# Substitutions in a minibinder against a Geobacter soli transporter

The target is a transporter from Geobacter soli: MKVSARNVLLGTVSGITRGAVNAEVSLALKGGPPIAAVVTNASIDSLGLAVGKEAYAIVKASSIIIGTDLHGATVSARNIMCGTIVKVIEGPVSTEVDVEIGAGNTLSAVITHESAVRLGLREGGHACALFKASSVILGVN

Starting minibinder: GESRFERKFRAFARRQGIDPSAALRIFKRLEREDPSKYHQILNFLIRGYEREAAALVREALRAS

Modelled complex:
């Protein structure tokens, strides 16, 4: 799959919990907890999603929040993944921060330059990536 | 003193049948020596996947 989004993570559907209109899909990643995605029930059918199906989680870098002191905090975002900052790239308007969350998986976030400075984000440092389940787009081949 | 996270980590280890002190020691060592494994364990714990986190802790204890 080739898309403009910077975060495309391959996983296997490990669970589907249907609500009235929407379903929560758990997408198991290698070496980490699953990504939670909330999609319409119609999308489950059209994509052929079932436990055991391979799927991609697609997340825009601008939809990822970076935090540094989240161990004791409780947030409503279903997806929290912490790791080592492996890249900090300053652009003309914003800063890209790449966080390696284990097992070869890396998440890229795009945040304001001011936020990157305020949080003290540096290569080798610790950071957590947070994103809503509703911000995850699921794709199949 | 012992932090809130450390108390929660010991409780997790106890629930999983792992010596709490040994588990915490190896977890702290991983932060320096194998940050990828450290974060794998942390990410499972944050999301409530205790069995998976415990398996990684046991693996690290066996390797030490």
């Amino acid at each position: 799959m080739k898309v403009s989004a910077r975060n495309v993570l391959l996983g296997t559907v490990s669970g589907i919990t249907r609500g009235a209109v929407n379903a929560e899909v758990s997408l198991a990643l290698k070496g980490g907890p699953p990504i939670a995605a909330v999609v319409t029930n119609a999308s489950i059918d059209s994509l052929g999603l079932a436990v055991g199906k391979e799927a991609y989680a697609i997340v825009k870098a601008s939809s990822i929040i970076i935090g540094t002191d989240l161990h004791g905090a409780t947030v409503s975002a279903r997806n929290i993944m912490c790791g080592t900052i492996v890249k900090v790239i300053e652009g003309p308007v914003s800063t890209e921060v790449d966080v390696e969350i284990g097992a070869g998986n890396t998440l890229s976030a795009v945040i304001t330059h001011e936020s990157a400075v305020r949080l003290g984000l540096r290569e080798g440092g610790h950071a957590c990536a947070l994103f809503k389940a509703s911000s995850v787009i699921l794709g199949v081949n | 003193g012992e932090s809130r996270f450390e108390r929660k980590f010991r409780a997790f280890a106890r629930r999983q049948g792992i010596d709490p002190s040994a588990a915490l020691r190896i977890f702290k060592r991983l932060e320096r020596e194998d940050p990828s494994k450290y974060h794998q364990i942390l990410n499972f714990l944050i999301r409530g996947y205790e069995r998976e986190a415990a398996a990684l802790v046991r693996e690290a204890l066996r390797a030490s």

All structures and changes in binding here are computed estimates, not measurements.

## Design 1: H39K/I46L

Adding H39K/I46L to the binder should make binding much weaker. In the starting binder's third helix, His39 rests against target Cys82, Gly83 and Thr84 and hydrogen-bonds to target His126, while Ile46 meets target Ile80. The variant has no reliable pose. A flexible, charged lysine may be a poor stand-in for the ring, though neither substitution is isolated. The starting design remains the current lead.

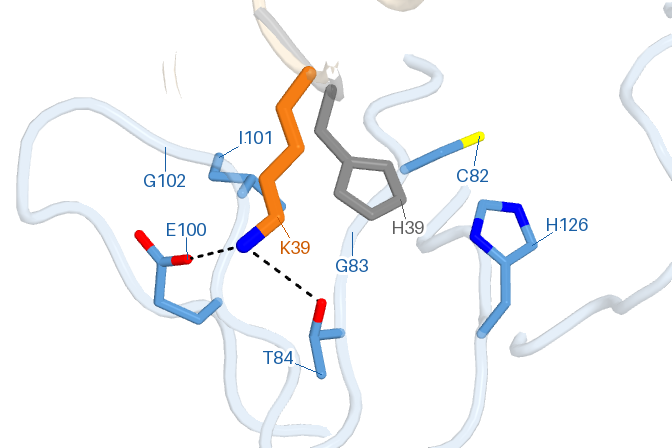
H39K, with the old side chain gray, the new one orange, and target residues including Cys82, Thr84 and His126 blue. Dashes in these pictures mark polar contacts in a single prediction; the text follows the consensus of the predictions, so the two can differ.

## Design 2: N43D/R47S

After N43D/R47S, the binder is predicted to bind far more loosely. Both original residues hydrogen-bond to the target's backbone: Asn43 at Cys82 and Ile101, Arg47 at Pro34 and Arg78. No convincing complex emerges, perhaps because aspartate lacks the amide's hydrogen-bond donor and serine lacks arginine's reach.

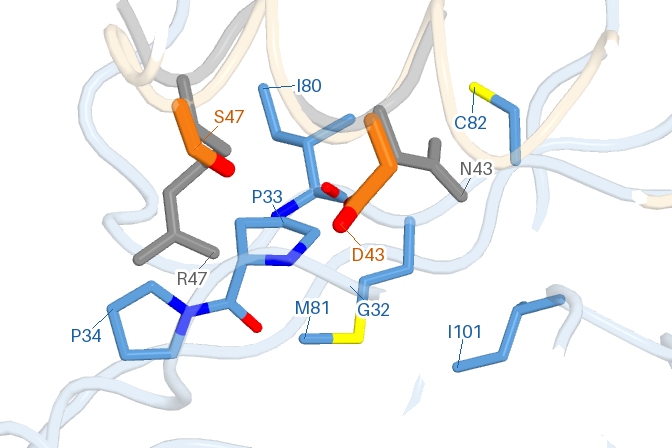
N43D/R47S laid onto the earlier pose, near target Pro33, Cys82 and Ile101.

## Design 3: L42R/R47N

L42R/R47N vs. the current lead: much weaker predicted binding. Binder Leu42 normally touches target His71, and binder Arg47 lies across target Pro33. The variant cannot be placed with confidence, so either the new charge at 42 or the shortening at 47 could be responsible.

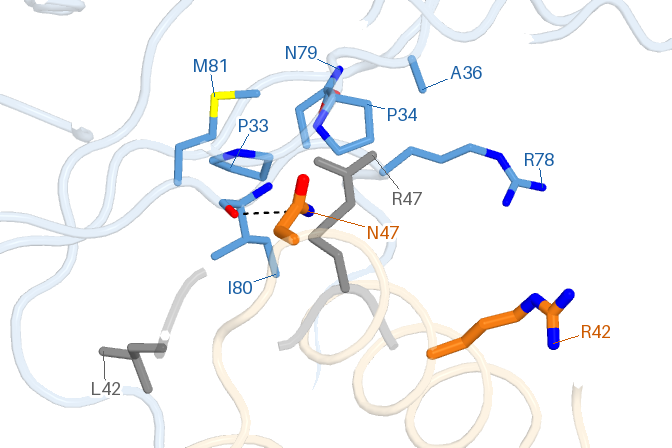
L42R/R47N, with target Pro33, Pro34 and Arg78 through Met81.

## Design 4: L42T/R47V

The predicted outcome of L42T/R47V is a loss of binding. Binder Thr42 gives up the contact with target His71. Binder Val47 still touches target Pro33, but its short hydrocarbon side chain cannot reproduce arginine's backbone hydrogen bonds. Either loss could matter.

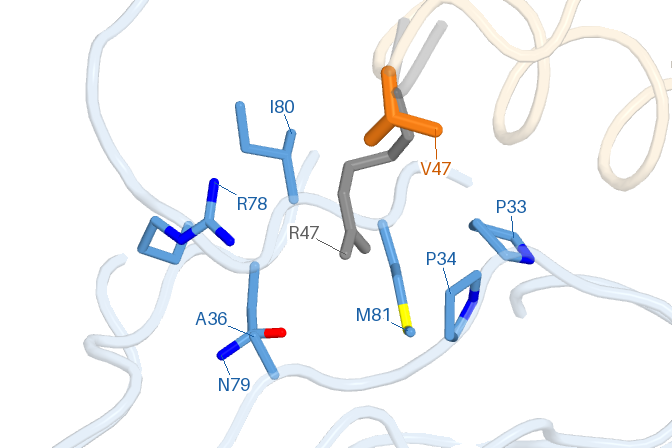
R47V, with target Pro33, Pro34 and Arg78.

## Design 5: S36M/N43F

Incorporating S36M/N43F is expected to reduce affinity sharply. Binder Ser36 only grazes target Gly102 and Ala103, whereas binder Asn43 nestles among target Pro33, Met81 and Cys82. There is no dependable pose to inspect, but a bulky ring replacing a hydrogen-bonded amide is the likelier problem.

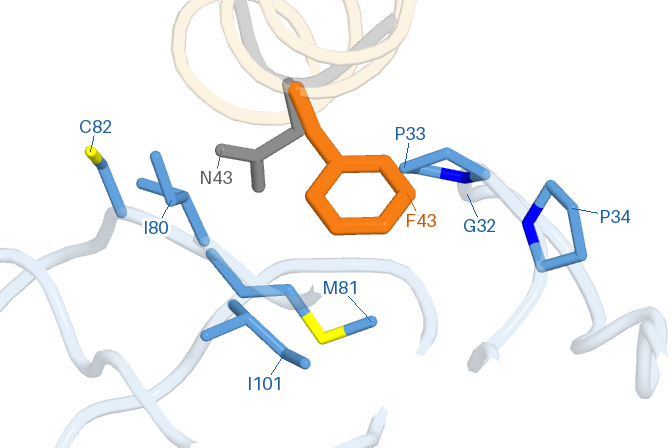
N43F laid onto the earlier pose, near target Pro33, Met81 and Cys82.

## Design 6: H39F/R47Q

Adding H39F/R47Q should leave predicted binding about the same. Binder Phe39 trades the hydrogen bond to target His126 for packing against it. Binder Gln47 retains target Pro33 and bonds to the target backbone at Arg78 and Ile80, suggesting that position 47 can manage without a positive charge. Neither substitution is kept.

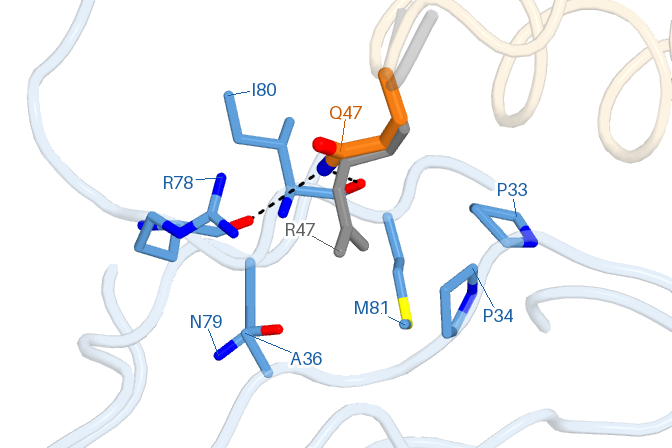
R47Q, with target Pro33, Arg78 and Ile80.

## Design 7: F44Y/Y49N

After F44Y/Y49N, the binder is expected to bind more loosely. Binder Tyr44 preserves phenylalanine's packing on target Gly31, Gly32 and Pro33, adding a hydrogen bond to the Gly32 backbone. In the binder's adjoining loop, Asn49 only brushes target Pro33 and Pro34, which Tyr49 covered. The extra bond apparently cannot offset the change at 49.

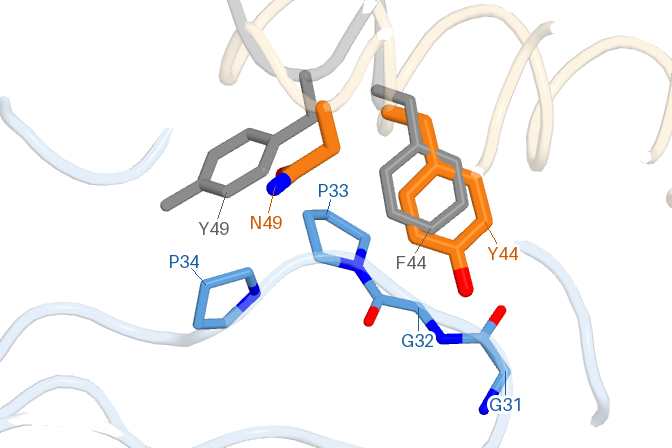
F44Y/Y49N, with target Gly31 through Pro34.

## Design 8: H39N/F44Y

H39N/F44Y vs. the current lead: roughly equivalent predicted binding. Binder Asn39 loses the bond to target His126 but finds others, to target Thr84 and the Glu100 backbone. Binder Tyr44 again bonds to target Gly32. New hydrogen bonds often just replace bonds to water, which may explain the tie. The lead is unchanged.

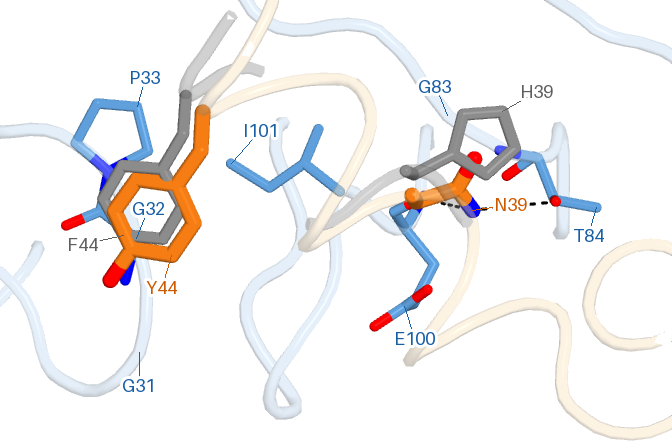
H39N/F44Y, with target Gly32, Thr84 and Glu100.

## Design 9: P35L/S36Q

The computed outcome of P35L/S36Q is no real change in binding. Before and after, binder position 35 merely skims target Thr84, and position 36 skims target Ala103. Both seem peripheral, and the pair is not carried forward.

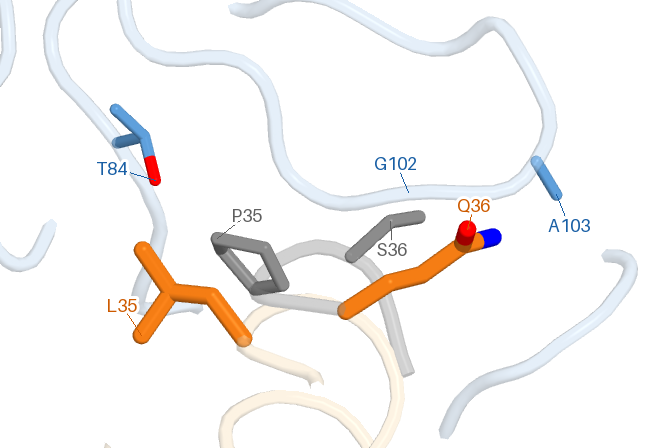
P35L/S36Q, with target Thr84, Gly102 and Ala103.

## Design 10: N43A/F44Y

Incorporating N43A/F44Y is predicted to reduce affinity. Binder Ala43 loses asparagine's backbone hydrogen bonds and touches target Ile80 instead. The pose shifts, leaving binder Tyr44 against only target Pro33. Since F44Y is tolerated in design 8, the likely reading is that Asn43 helps hold the helix in register.

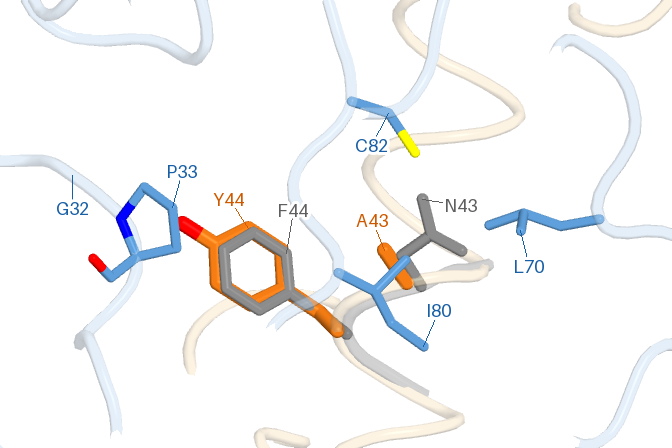
N43A/F44Y, with the old binder laid onto the new pose near target Pro33, Ile80 and Cys82.

## Design 11: N43W/R47M

Adding N43W/R47M should make predicted binding far weaker. It removes both binder side chains that bond to the target backbone around Arg78 and Cys82, and no trustworthy pose results. Tryptophan is plausibly too large for the Asn43 site, so this pair says little about methionine alone.

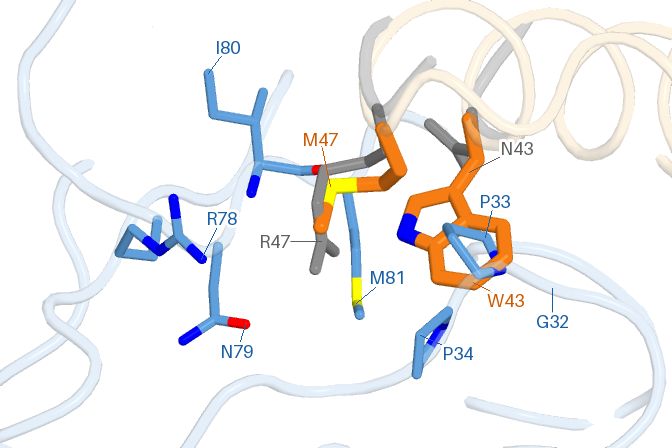
N43W/R47M laid onto the earlier pose, near target Pro33, Ile80 and Met81.

## Design 12: L42A/N43E

After L42A/N43E, the binder is predicted to bind much more loosely, with no settled pose. Alanine trims the binder side chain that touched target His71. Glutamate brings extra length and charge to where binder Asn43 meets the target backbone, probably spoiling a close fit.

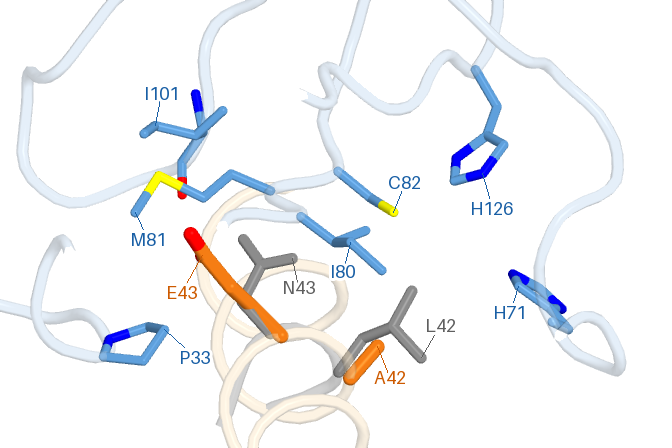
L42A/N43E laid onto the earlier pose, near target His71, Cys82 and Ile101.

## Design 13: R4Y/F44H

R4Y/F44H vs. the current lead: weaker computed binding. In the binder's first helix, Tyr4 makes fuller contact with target Gly72 than arginine did. However, binder His44 loses its packing against target Gly31, and binder Gln40 loses its hydrogen bond there. This glycine-rich patch may prefer a larger, less polar ring.

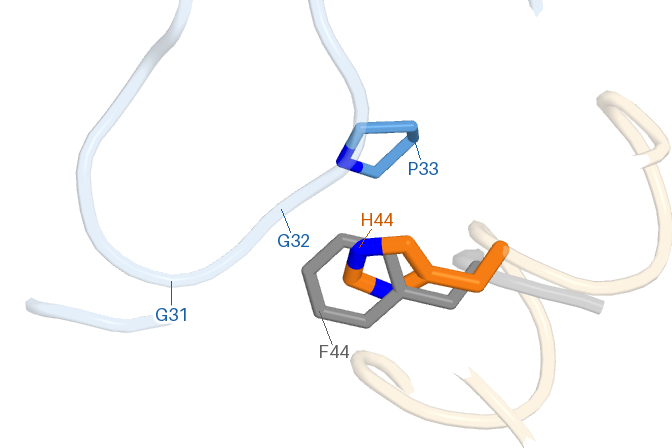
F44H, with target Gly31, Gly32 and Pro33.

## Design 14: H39N/Y49N

The predicted outcome of H39N/Y49N is a loss of binding. Binder Asn39 repeats its bonds to target Thr84 and Glu100, while binder Asn49 again hardly reaches target Pro33 and Pro34. Read alongside designs 7 and 8, this points to asparagine at 49 as the liability.

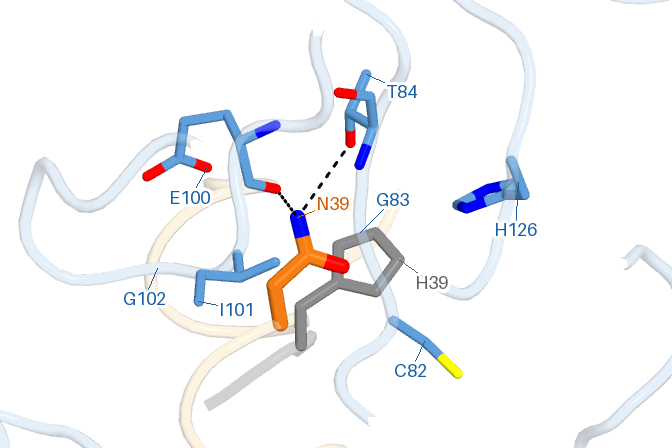
H39N, with target Thr84, Glu100 and His126.

## Design 15: R4K/R47V

Incorporating R4K/R47V is expected to reduce affinity. Binder Lys4 forfeits only a faint contact with target Gly72. Binder Val47 keeps target Pro33 but drops the backbone bonds to target Pro34 and Arg78. As in design 4, valine seems too short to offer anything in exchange.

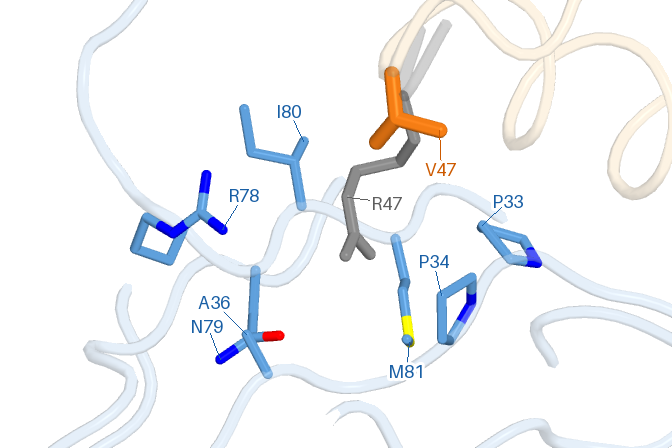
R47V, with target Pro33, Pro34 and Arg78 through Met81.

## Design 16: H39F/R51E

Adding H39F/R51E should make predicted binding tighter, and this becomes the current lead. Binder Phe39 presses against target Cys82, Gly83 and His126, and binder Glu31 now touches that histidine too. A flat ring plausibly suits the backbone exposed at a glycine. Still, H39F gives no gain when paired with R47Q, and binder position 51, in the fourth helix, has no stable target contact before or after. The contacts do not settle the credit.

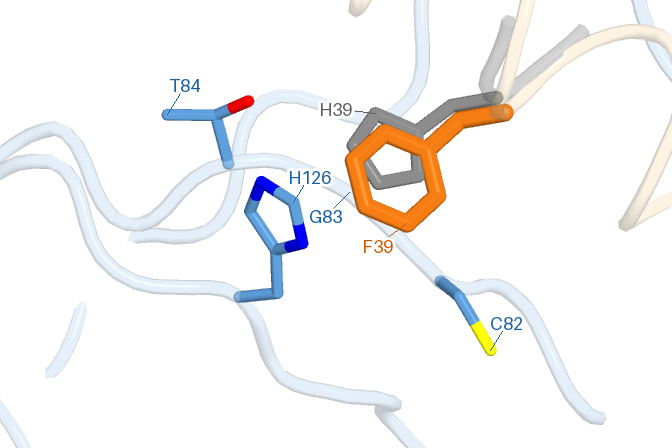
H39F, with target Cys82, Gly83, Thr84 and His126.

## Design 17: F5W/E31A

After F5W/E31A, the binder is predicted to bind more loosely than the new lead. Binder Trp5 loses phenylalanine's slight touch on target His71, and binder Ala31 no longer reaches target His126. The latter looks like the bigger loss, though the two are not separated.

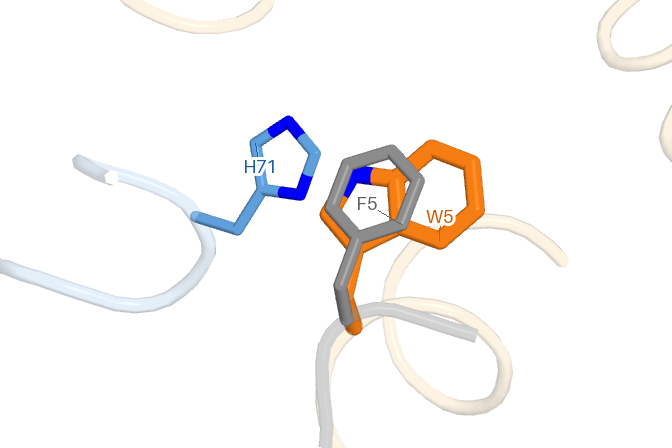
F5W, with target His71.

## Design 18: I46L/R47M

I46L/R47M vs. the current lead: stronger predicted binding, so both are carried forward. Binder Leu46 sits on target Ile80 as isoleucine did. Binder Met47 gives up arginine's hydrogen bonds, keeps target Pro33 and adds packing along target Asn79, Ile80 and Met81. A long, flexible, nonpolar chain seems to suit this largely hydrophobic patch. In hindsight, designs 1 and 11 probably suffer from H39K and N43W.

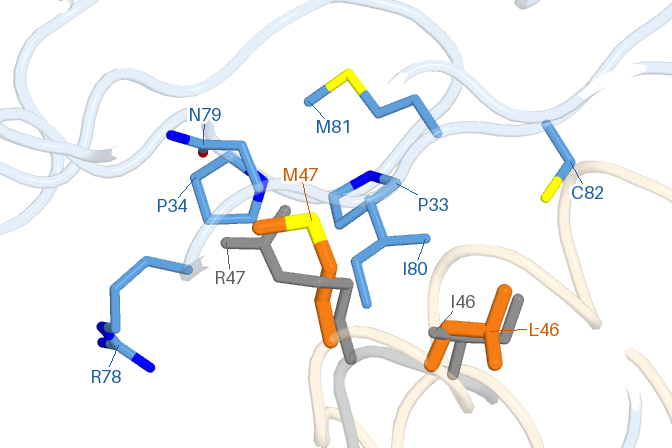
I46L/R47M, with target Pro33, Asn79, Ile80 and Met81.

## Design 19: E31L/Y49G

The predicted outcome of E31L/Y49G is a gain in binding, making this the current lead. Binder Leu31, in the second helix, keeps the contact with target His126 using a nonpolar side chain. Binder Gly49 abandons target Pro33 and Pro34, so tyrosine's packing is dispensable here. Glycine may allow a loop shape that asparagine does not, or Leu31 may outweigh a cost. Elsewhere, binder Asn43 regains the bond to target Ile101 lost in design 16, binder Ser36 bonds to target Glu100, and binder Phe44 recovers target Gly31.

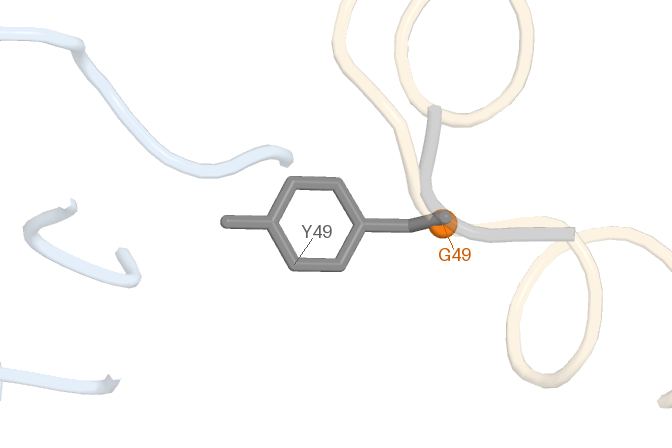
Y49G, with the old binder laid onto the new pose and no target residue close enough to draw.

## The resulting binder: E31L/H39F/I46L/R47M/Y49G/R51E

Design 19 is the best overall, with a confidently modelled interface and far better predicted binding than the start.

Its sequence: GESRFERKFRAFARRQGIDPSAALRIFKRLLREDPSKYFQILNFLLMGGEEEAAALVREALRAS

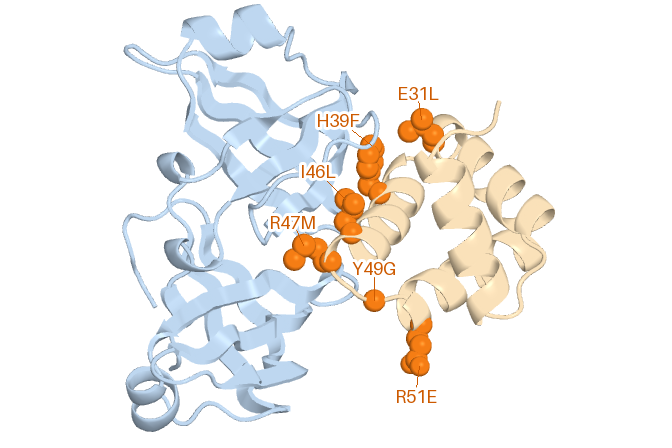
The final complex, with the target pale blue, the binder pale orange and the changed side chains as orange spheres.

## What this target wants from a binder

The predictions favor a binder whose third helix lies across the target's strands, anchored by Asn43 bonding to the target backbone at Cys82 and Ile101. Every design replacing that small amide fares worse.

Around it, they favor mostly nonpolar packing: binder Phe39 and Leu31 against target His126, Phe44 over target Gly31 through Pro33, Leu42 on target Cys82, and Leu46 on target Ile80. Binder position 47 appears to need enough length to reach the target's Arg78 to Met81 stretch, as methionine does in the best design. Binder Ser36 and Gln40 add hydrogen bonds at the edge, and glycine is accommodated at 49.

Because substitutions come in pairs, individual preferences are inferences. With that caveat, the predictions argue against lysine at binder position 39, histidine at 44, short side chains at 47, asparagine at 49 and, above all, acidic or bulky residues at 43.